# Nanobody design against a TusA family sulfurtransferase

The target is a TusA family sulfurtransferase from Candidatus Acidulodesulfobacterales.

Target sequence: MDNNRKIDITGMCCSVPIIKISRELKDMQSGDILLALSDKVSMENDIPAFCRQSGNELLGLETSEQDQKLPEGTIAFYIKKG

Starting nanobody, numbered sequentially along the chain: QVQLQESGGGLVQPGGSLRLSCAASGFTLSRYTMGWFRQAPGKEREFVAASAVLLGTTNYADSVKGRFTISTDNAKNTVYLQMNSLNSGDTAVYYCAARTLFTYGTRVPEGYKYWGQGTQVTVSS

All structures and outcomes here are computed predictions, and none has been measured in a lab.

## R31H and T103I

The binder's R31, in CDR1, forms a salt bridge with target E44. T103, in CDR3, rests against target L59 and shares a backbone hydrogen bond with it. With both mutated, the variant comes out ahead in the prediction and becomes the current lead.

H31 hydrogen-bonds to E44, touches target T63 and makes a backbone hydrogen bond to target Q66. I103 keeps the bond to L59 and also reaches target E57. A few contacts elsewhere disappear, and neither mutation can be credited alone.

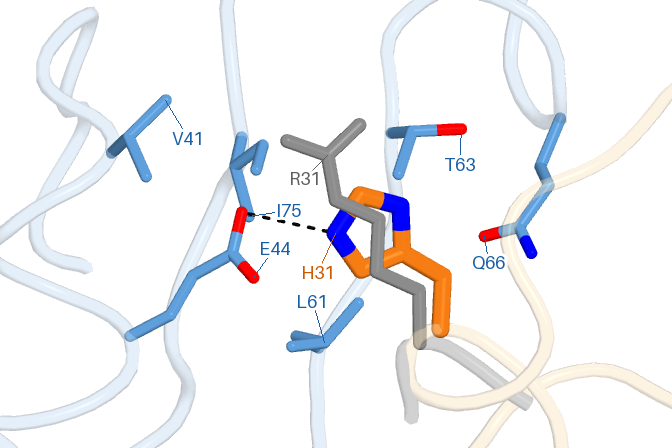
R31H near target E44, T63 and Q66, with the old side chain gray, the new one orange and target residues blue. Each close-up shows one of several predicted models, with close polar atoms joined by dashes; the text counts only contacts that most of the models share.

## L55T

L55, in the binder's CDR2, lies across target strand residues L58, L59 and G60. Threonine here leaves the prediction about level, so the current lead stays.

T55 reaches only L58, while binder Y32, L54 and L101 each pick up a contact. Those gains may offset what the shorter side chain gives up.

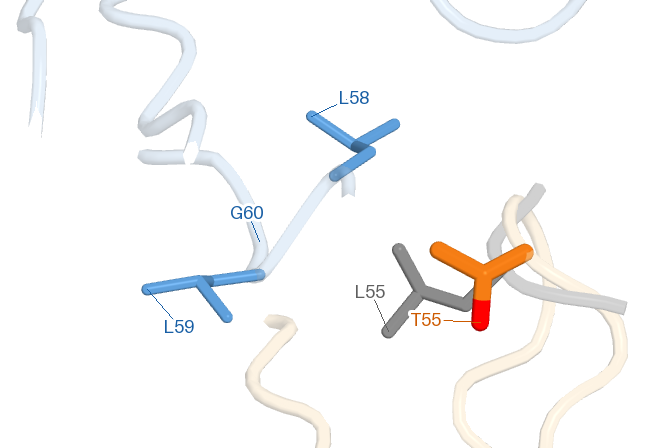
L55T beside target L58, L59 and G60.

## L101Q

In CDR3, the binder's L101 leans on target L61, and their backbones share a hydrogen bond. The glutamine variant comes out far ahead and takes over as the current lead.

Q101 keeps both interactions. Binder F102 gains target L61 and Y78, and binder Y104 regains target M1, while L55 retreats to target L58 alone. A polar side chain may suit this position better and let the loop settle around F102, though residue 101's own contacts do not explain the gain.

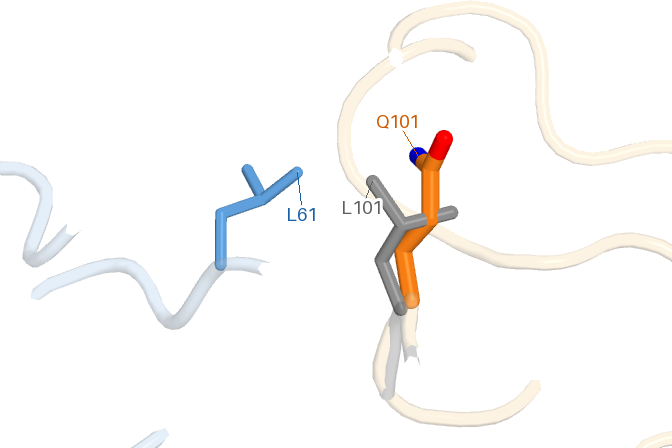
L101Q next to target L61.

## T100V

The binder's T100, in CDR3, touches target Q66. Valine, similar in shape but lacking the hydroxyl, comes out neither ahead nor behind and is not kept.

V100 contacts target E62 instead. The even trade suggests that the threonine hydroxyl contributes little.

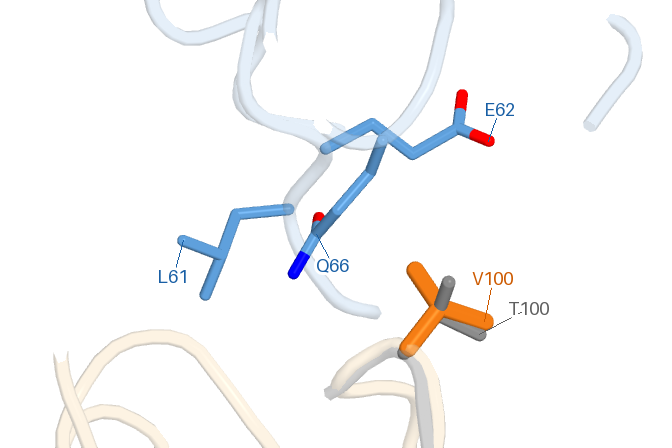
T100V among target L61, E62 and Q66.

## L55T with Q101 in place

In the current lead, binder L55 touches only target L58. This time threonine falls behind in the prediction, and leucine stays.

T55 still meets L58, but binder F102 loses target L59. The smaller, polar side chain may cover L58 less well, although the contacts say little about why that matters now. A mutation that is neutral in one background can carry a cost in another.

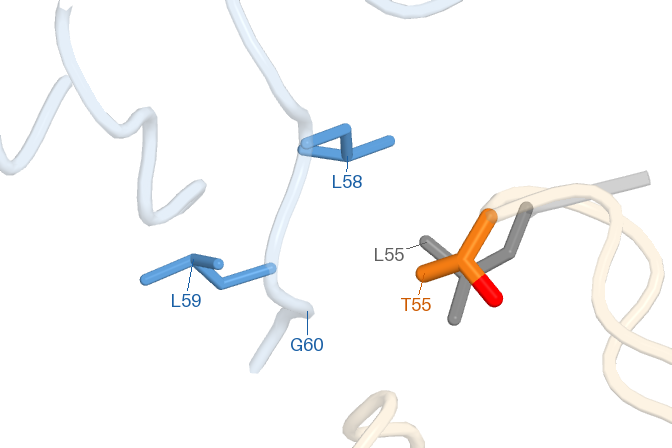
L55T in the Q101 background, with target L58, L59 and G60.

## Y32F and Q101E

Y32, in the binder's CDR1, rests on target Q66, and Q101 holds target L61 through packing and a backbone bond. Removing the tyrosine hydroxyl and making residue 101 acidic puts the variant far behind.

The model cannot place this binder reliably, so there are no new contacts to read. A negative charge may be unwelcome near a strand carrying target E62, but either mutation could be responsible.

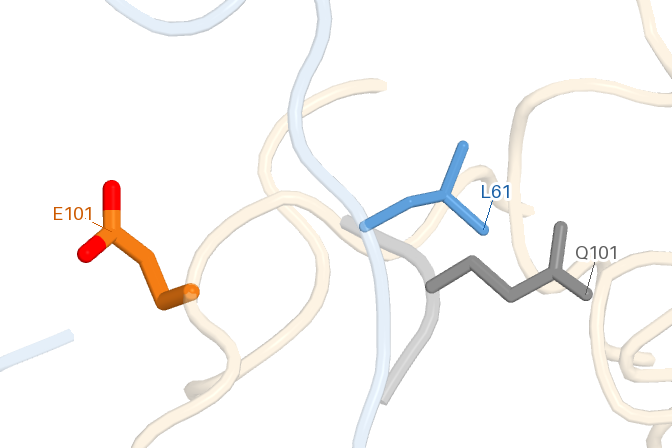
Q101E beside target L61, with the variant laid onto the earlier design's pose.

## Y32L

Here leucine alone replaces the binder's Y32, whose one target partner is Q66. The prediction puts this variant far behind the current lead.

L32 still touches Q66, and binder Y104 loses target M1. The drop is large for so little change in contacts, suggesting that tyrosine offers something beyond a hydrophobic surface.

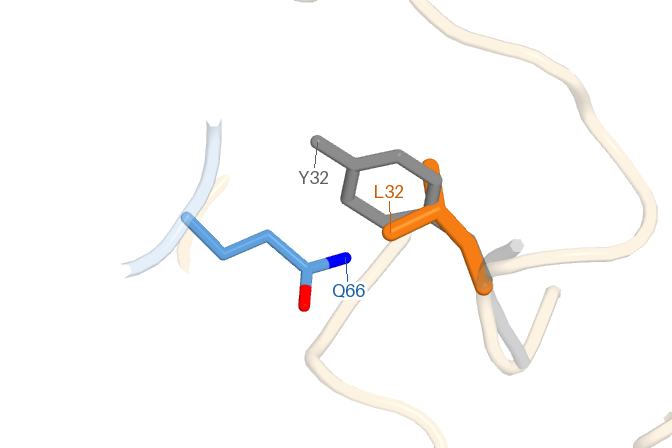
Y32L next to target Q66.

## Y32H

Histidine puts a smaller, polar ring where binder Y32 meets target Q66. It too comes out far behind.

H32 both touches Q66 and hydrogen-bonds to it, but the binder's pose shifts. Tyrosine's size and shape may help maintain the binder's orientation, a role the added bond cannot replace.

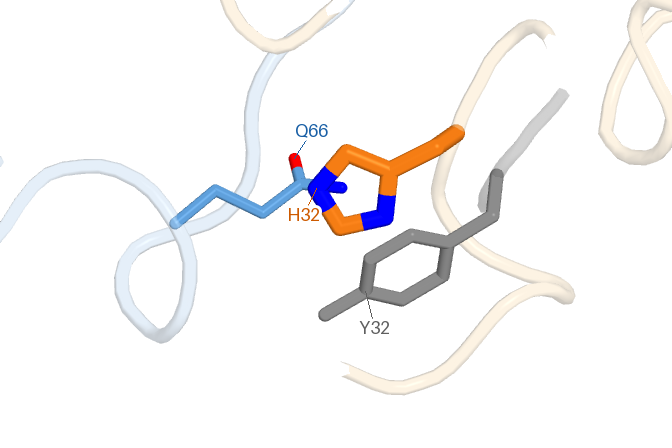
Y32H next to target Q66.

## Y32N

This mutation exchanges the binder's Y32 ring, which lies against target Q66, for a short amide. The variant trails the current lead by a wide margin.

N32 hydrogen-bonds to Q66 but no longer packs against it. Binder L55 gains target G60, and F102 loses target L59. As with histidine, a bond to Q66 seems a poor substitute for the tyrosine side chain.

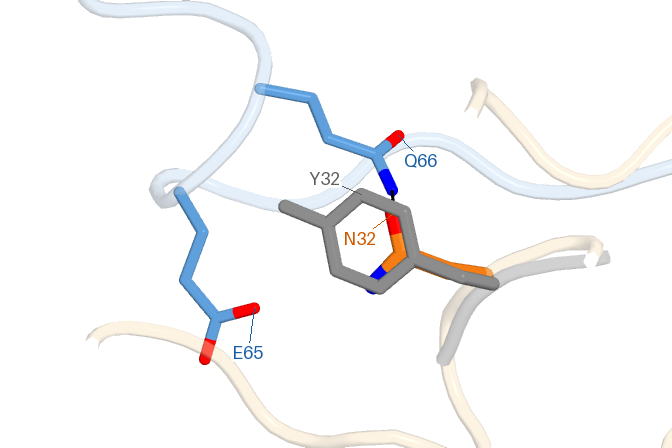
Y32N near target E65 and Q66.

## Y32W and L55A

The binder's Y32, against target Q66, grows to tryptophan, while L55, against target L58, shrinks to alanine. The pair comes out far behind.

W32 keeps the Q66 contact, but A55 only grazes L58. CDR3 contacts also rearrange, with F102 losing target L61 and Y104 moving from target M1 to L59. Both positions have already proved sensitive, so the cost cannot be assigned to either.

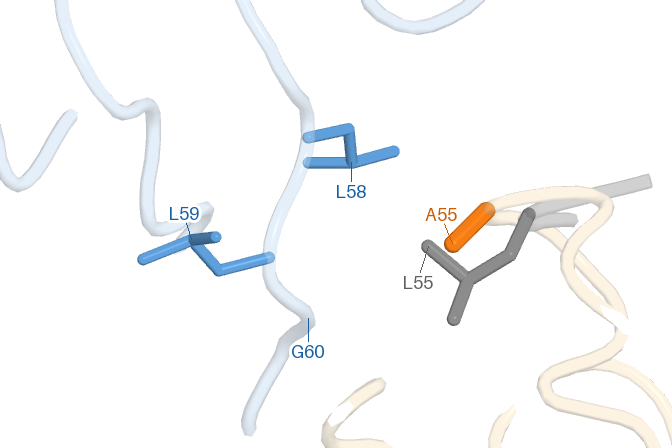
L55A beside target L58, L59 and G60.

## T100N and I103Y

Binder T100 touches target Q66, and I103 has both packing and a backbone bond with target L59. With asparagine and tyrosine in their places, the variant lands behind the current lead.

N100 just brushes target E62 and Q66. Y103 keeps the backbone bond, but neither it nor binder F102 packs against L59. Looser packing across the loop may be the cause, with each mutation's share unknown.

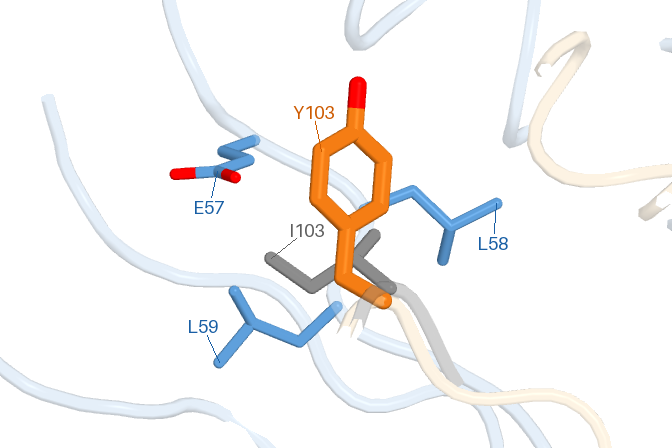
I103Y along target E57, L58 and L59.

## Y32L and F102L

Binder Y32 contacts target Q66, while F102, in CDR3, spreads over target M1, L59, G60, L61, E62 and Y78. Leucine at both positions comes out far behind.

L32 has no lasting target contact, and binder H31 loses its backbone bond to Q66. L102 covers target L58 through G60 and forms a backbone bond with L59, hinting that the loop has slid along the strand. Y32L is very costly by itself, so the effect of F102L remains unclear.

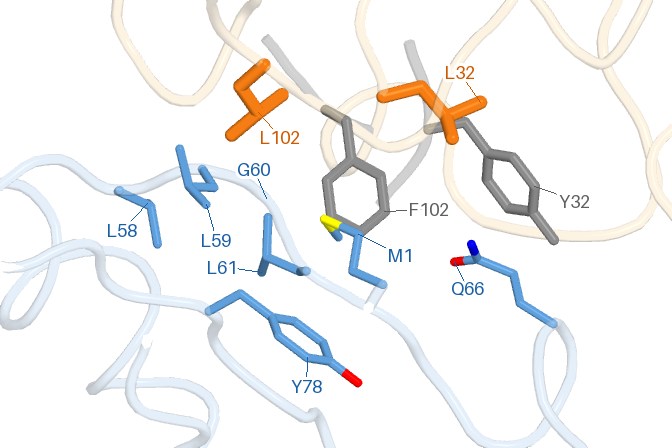
F102L and Y32L with target M1, L58 through L61, Q66 and Y78.

## L55F

Phenylalanine brings an aromatic ring to the spot where binder L55 meets target L58. In the prediction, the variant drops far behind.

F55 reaches both L58 and L59 of the target. However, binder L54 leaves target E44 and gains L58 and G60, and Q101 stops packing against target L61. The bulkier ring probably displaces its neighbors from more useful contacts.

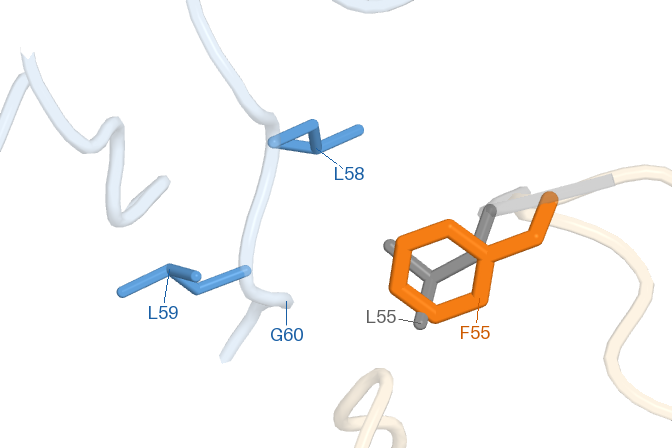
L55F against target L58, L59 and G60.

## L54I

The binder's L54, in CDR2, touches E44 on a target helix and L61 on the strand. Isoleucine comes out ahead, and this variant becomes the current lead.

I54 has the same two partners, so the contacts do not account for the gain. Branching closer to the backbone may fit this space better or steady the loop while keeping the same hydrophobic bulk.

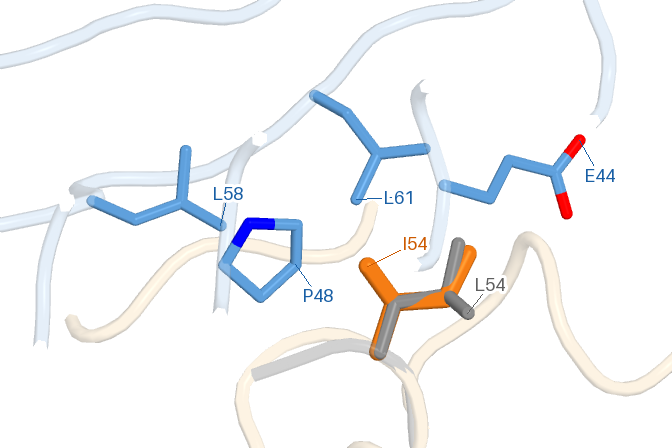
L54I among target E44, P48, L58 and L61.

## L55W

Binder L55, still resting on target L58, changes to tryptophan. The result is far behind the current lead.

W55 covers target L58 through G60 and hydrogen-bonds to the L58 backbone. Meanwhile, binder I54 trades target E44 for P48 and L58, and both Q101 and F102 lose their packing on target L61. The pattern resembles L55F: a large ring gains local contacts, apparently at the expense of the surrounding fit.

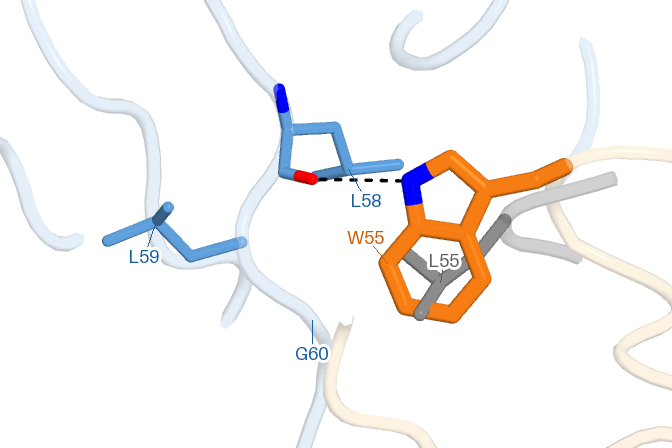
L55W against target L58, L59 and G60.

## I103S

The binder's I103 packs against target L59 and bonds to its backbone. With small, polar serine, the prediction is essentially unchanged, and the current lead keeps isoleucine.

S103 retains the backbone bond, although both it and binder F102 stop packing against L59. This position probably contributes mainly through its backbone.

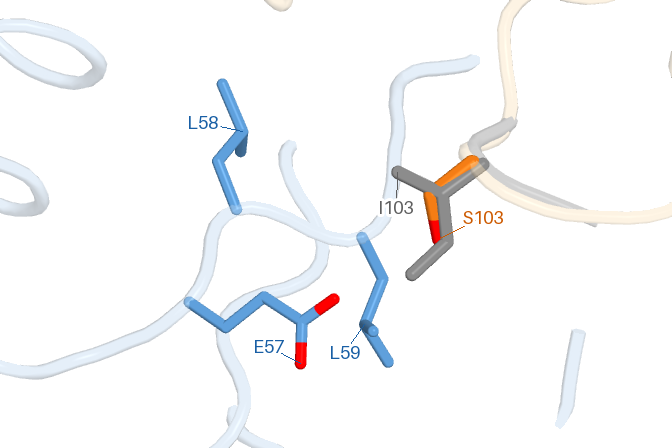
I103S along target E57, L58 and L59.

## I54N and F102Y

Binder I54 touches target E44 and L61, and F102 covers the patch formed by target M1, L59 through E62 and Y78. Making both more polar leaves the variant far behind.

N54 keeps only L61 and Y102 only M1, while binder T100 loses target Q66. The added hydroxyl may keep the ring out of its patch, or asparagine may weaken the CDR2 packing. This pair cannot distinguish the two.

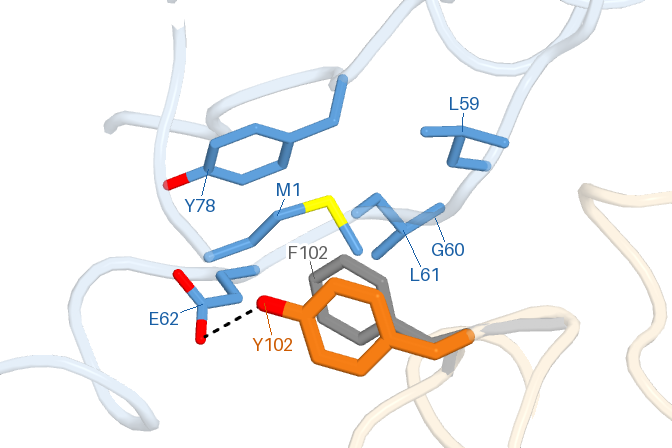
F102Y with target M1, L59 through E62 and Y78.

## F27V and Q101R

The binder's F27, in CDR1, has no consistent target contact, whereas Q101 packs against and bonds to target L61. Valine and arginine together come out far behind.

No dependable pose emerges. F27 may support CDR1 from within, or arginine may be too long or too charged for position 101. Both charged replacements of Q101 come with a second mutation, so charge remains only a suspect.

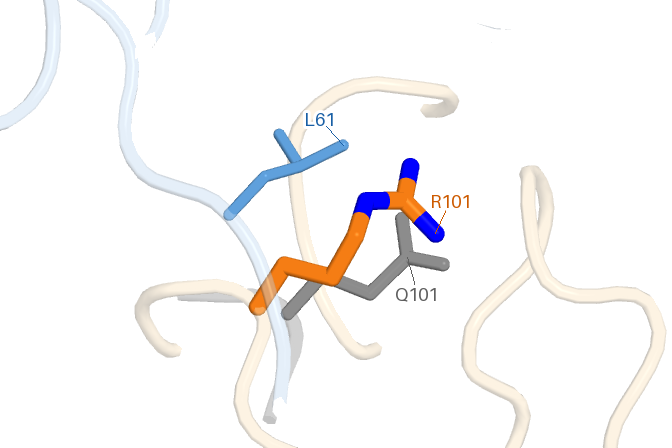
Q101R next to target L61.

## H31A

The binder's H31 hydrogen-bonds to target E44, touches T63 and makes a backbone bond to Q66. Trimming it to alanine puts the variant behind, so histidine stays.

A31 preserves only the backbone bond. The histidine side chain's contacts with E44 and T63 therefore appear useful, though this does not show whether it beats the original arginine.

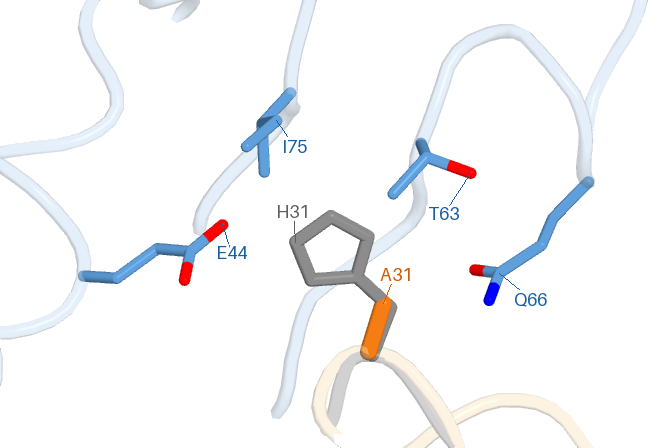
H31A near target E44, T63, Q66 and I75.

## The best design

The best design carries R31H, L54I, L101Q and T103I. It comes out far ahead of the starting nanobody, with a confidently predicted interface.

Final sequence: QVQLQESGGGLVQPGGSLRLSCAASGFTLSHYTMGWFRQAPGKEREFVAASAVILGTTNYADSVKGRFTISTDNAKNTVYLQMNSLNSGDTAVYYCAARTQFIYGTRVPEGYKYWGQGTQVTVSS

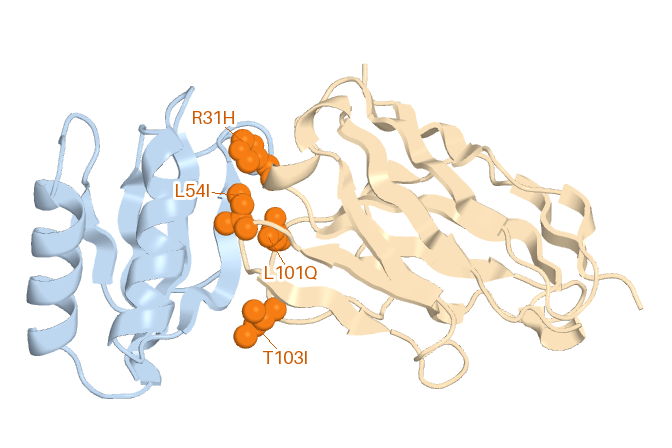
The final complex, with the target pale blue, the binder pale orange and the side chains that differ from the start as orange spheres.

## What this target wants from a binder

The predictions favor a CDR3 that pairs with the target's strand through backbone hydrogen bonds, from binder 101 to target L61 and from binder 103 to target L59. Glutamine is strongly preferred to leucine at 101. Between these bonds, F102 makes the broadest contact, reaching target M1, L59 through E62 and Y78, although it is never mutated alone. Its flanks are more tolerant, accepting threonine or valine at 100 and isoleucine or serine at 103.

In CDR1, the predictions favor histidine over alanine at 31, where it reaches target E44 and T63, and tyrosine at 32 against target Q66. In CDR2, they favor medium-sized hydrophobic side chains: isoleucine at 54 against target E44 and L61, and leucine at 55 against target L58.

They argue against replacing Y32, even to gain a hydrogen bond, and against large aromatic rings at 55, whose extra contacts accompany lost packing on target L61. Charge at 101 and polar changes at 54 or 102 also look risky, though that evidence comes only from paired mutations.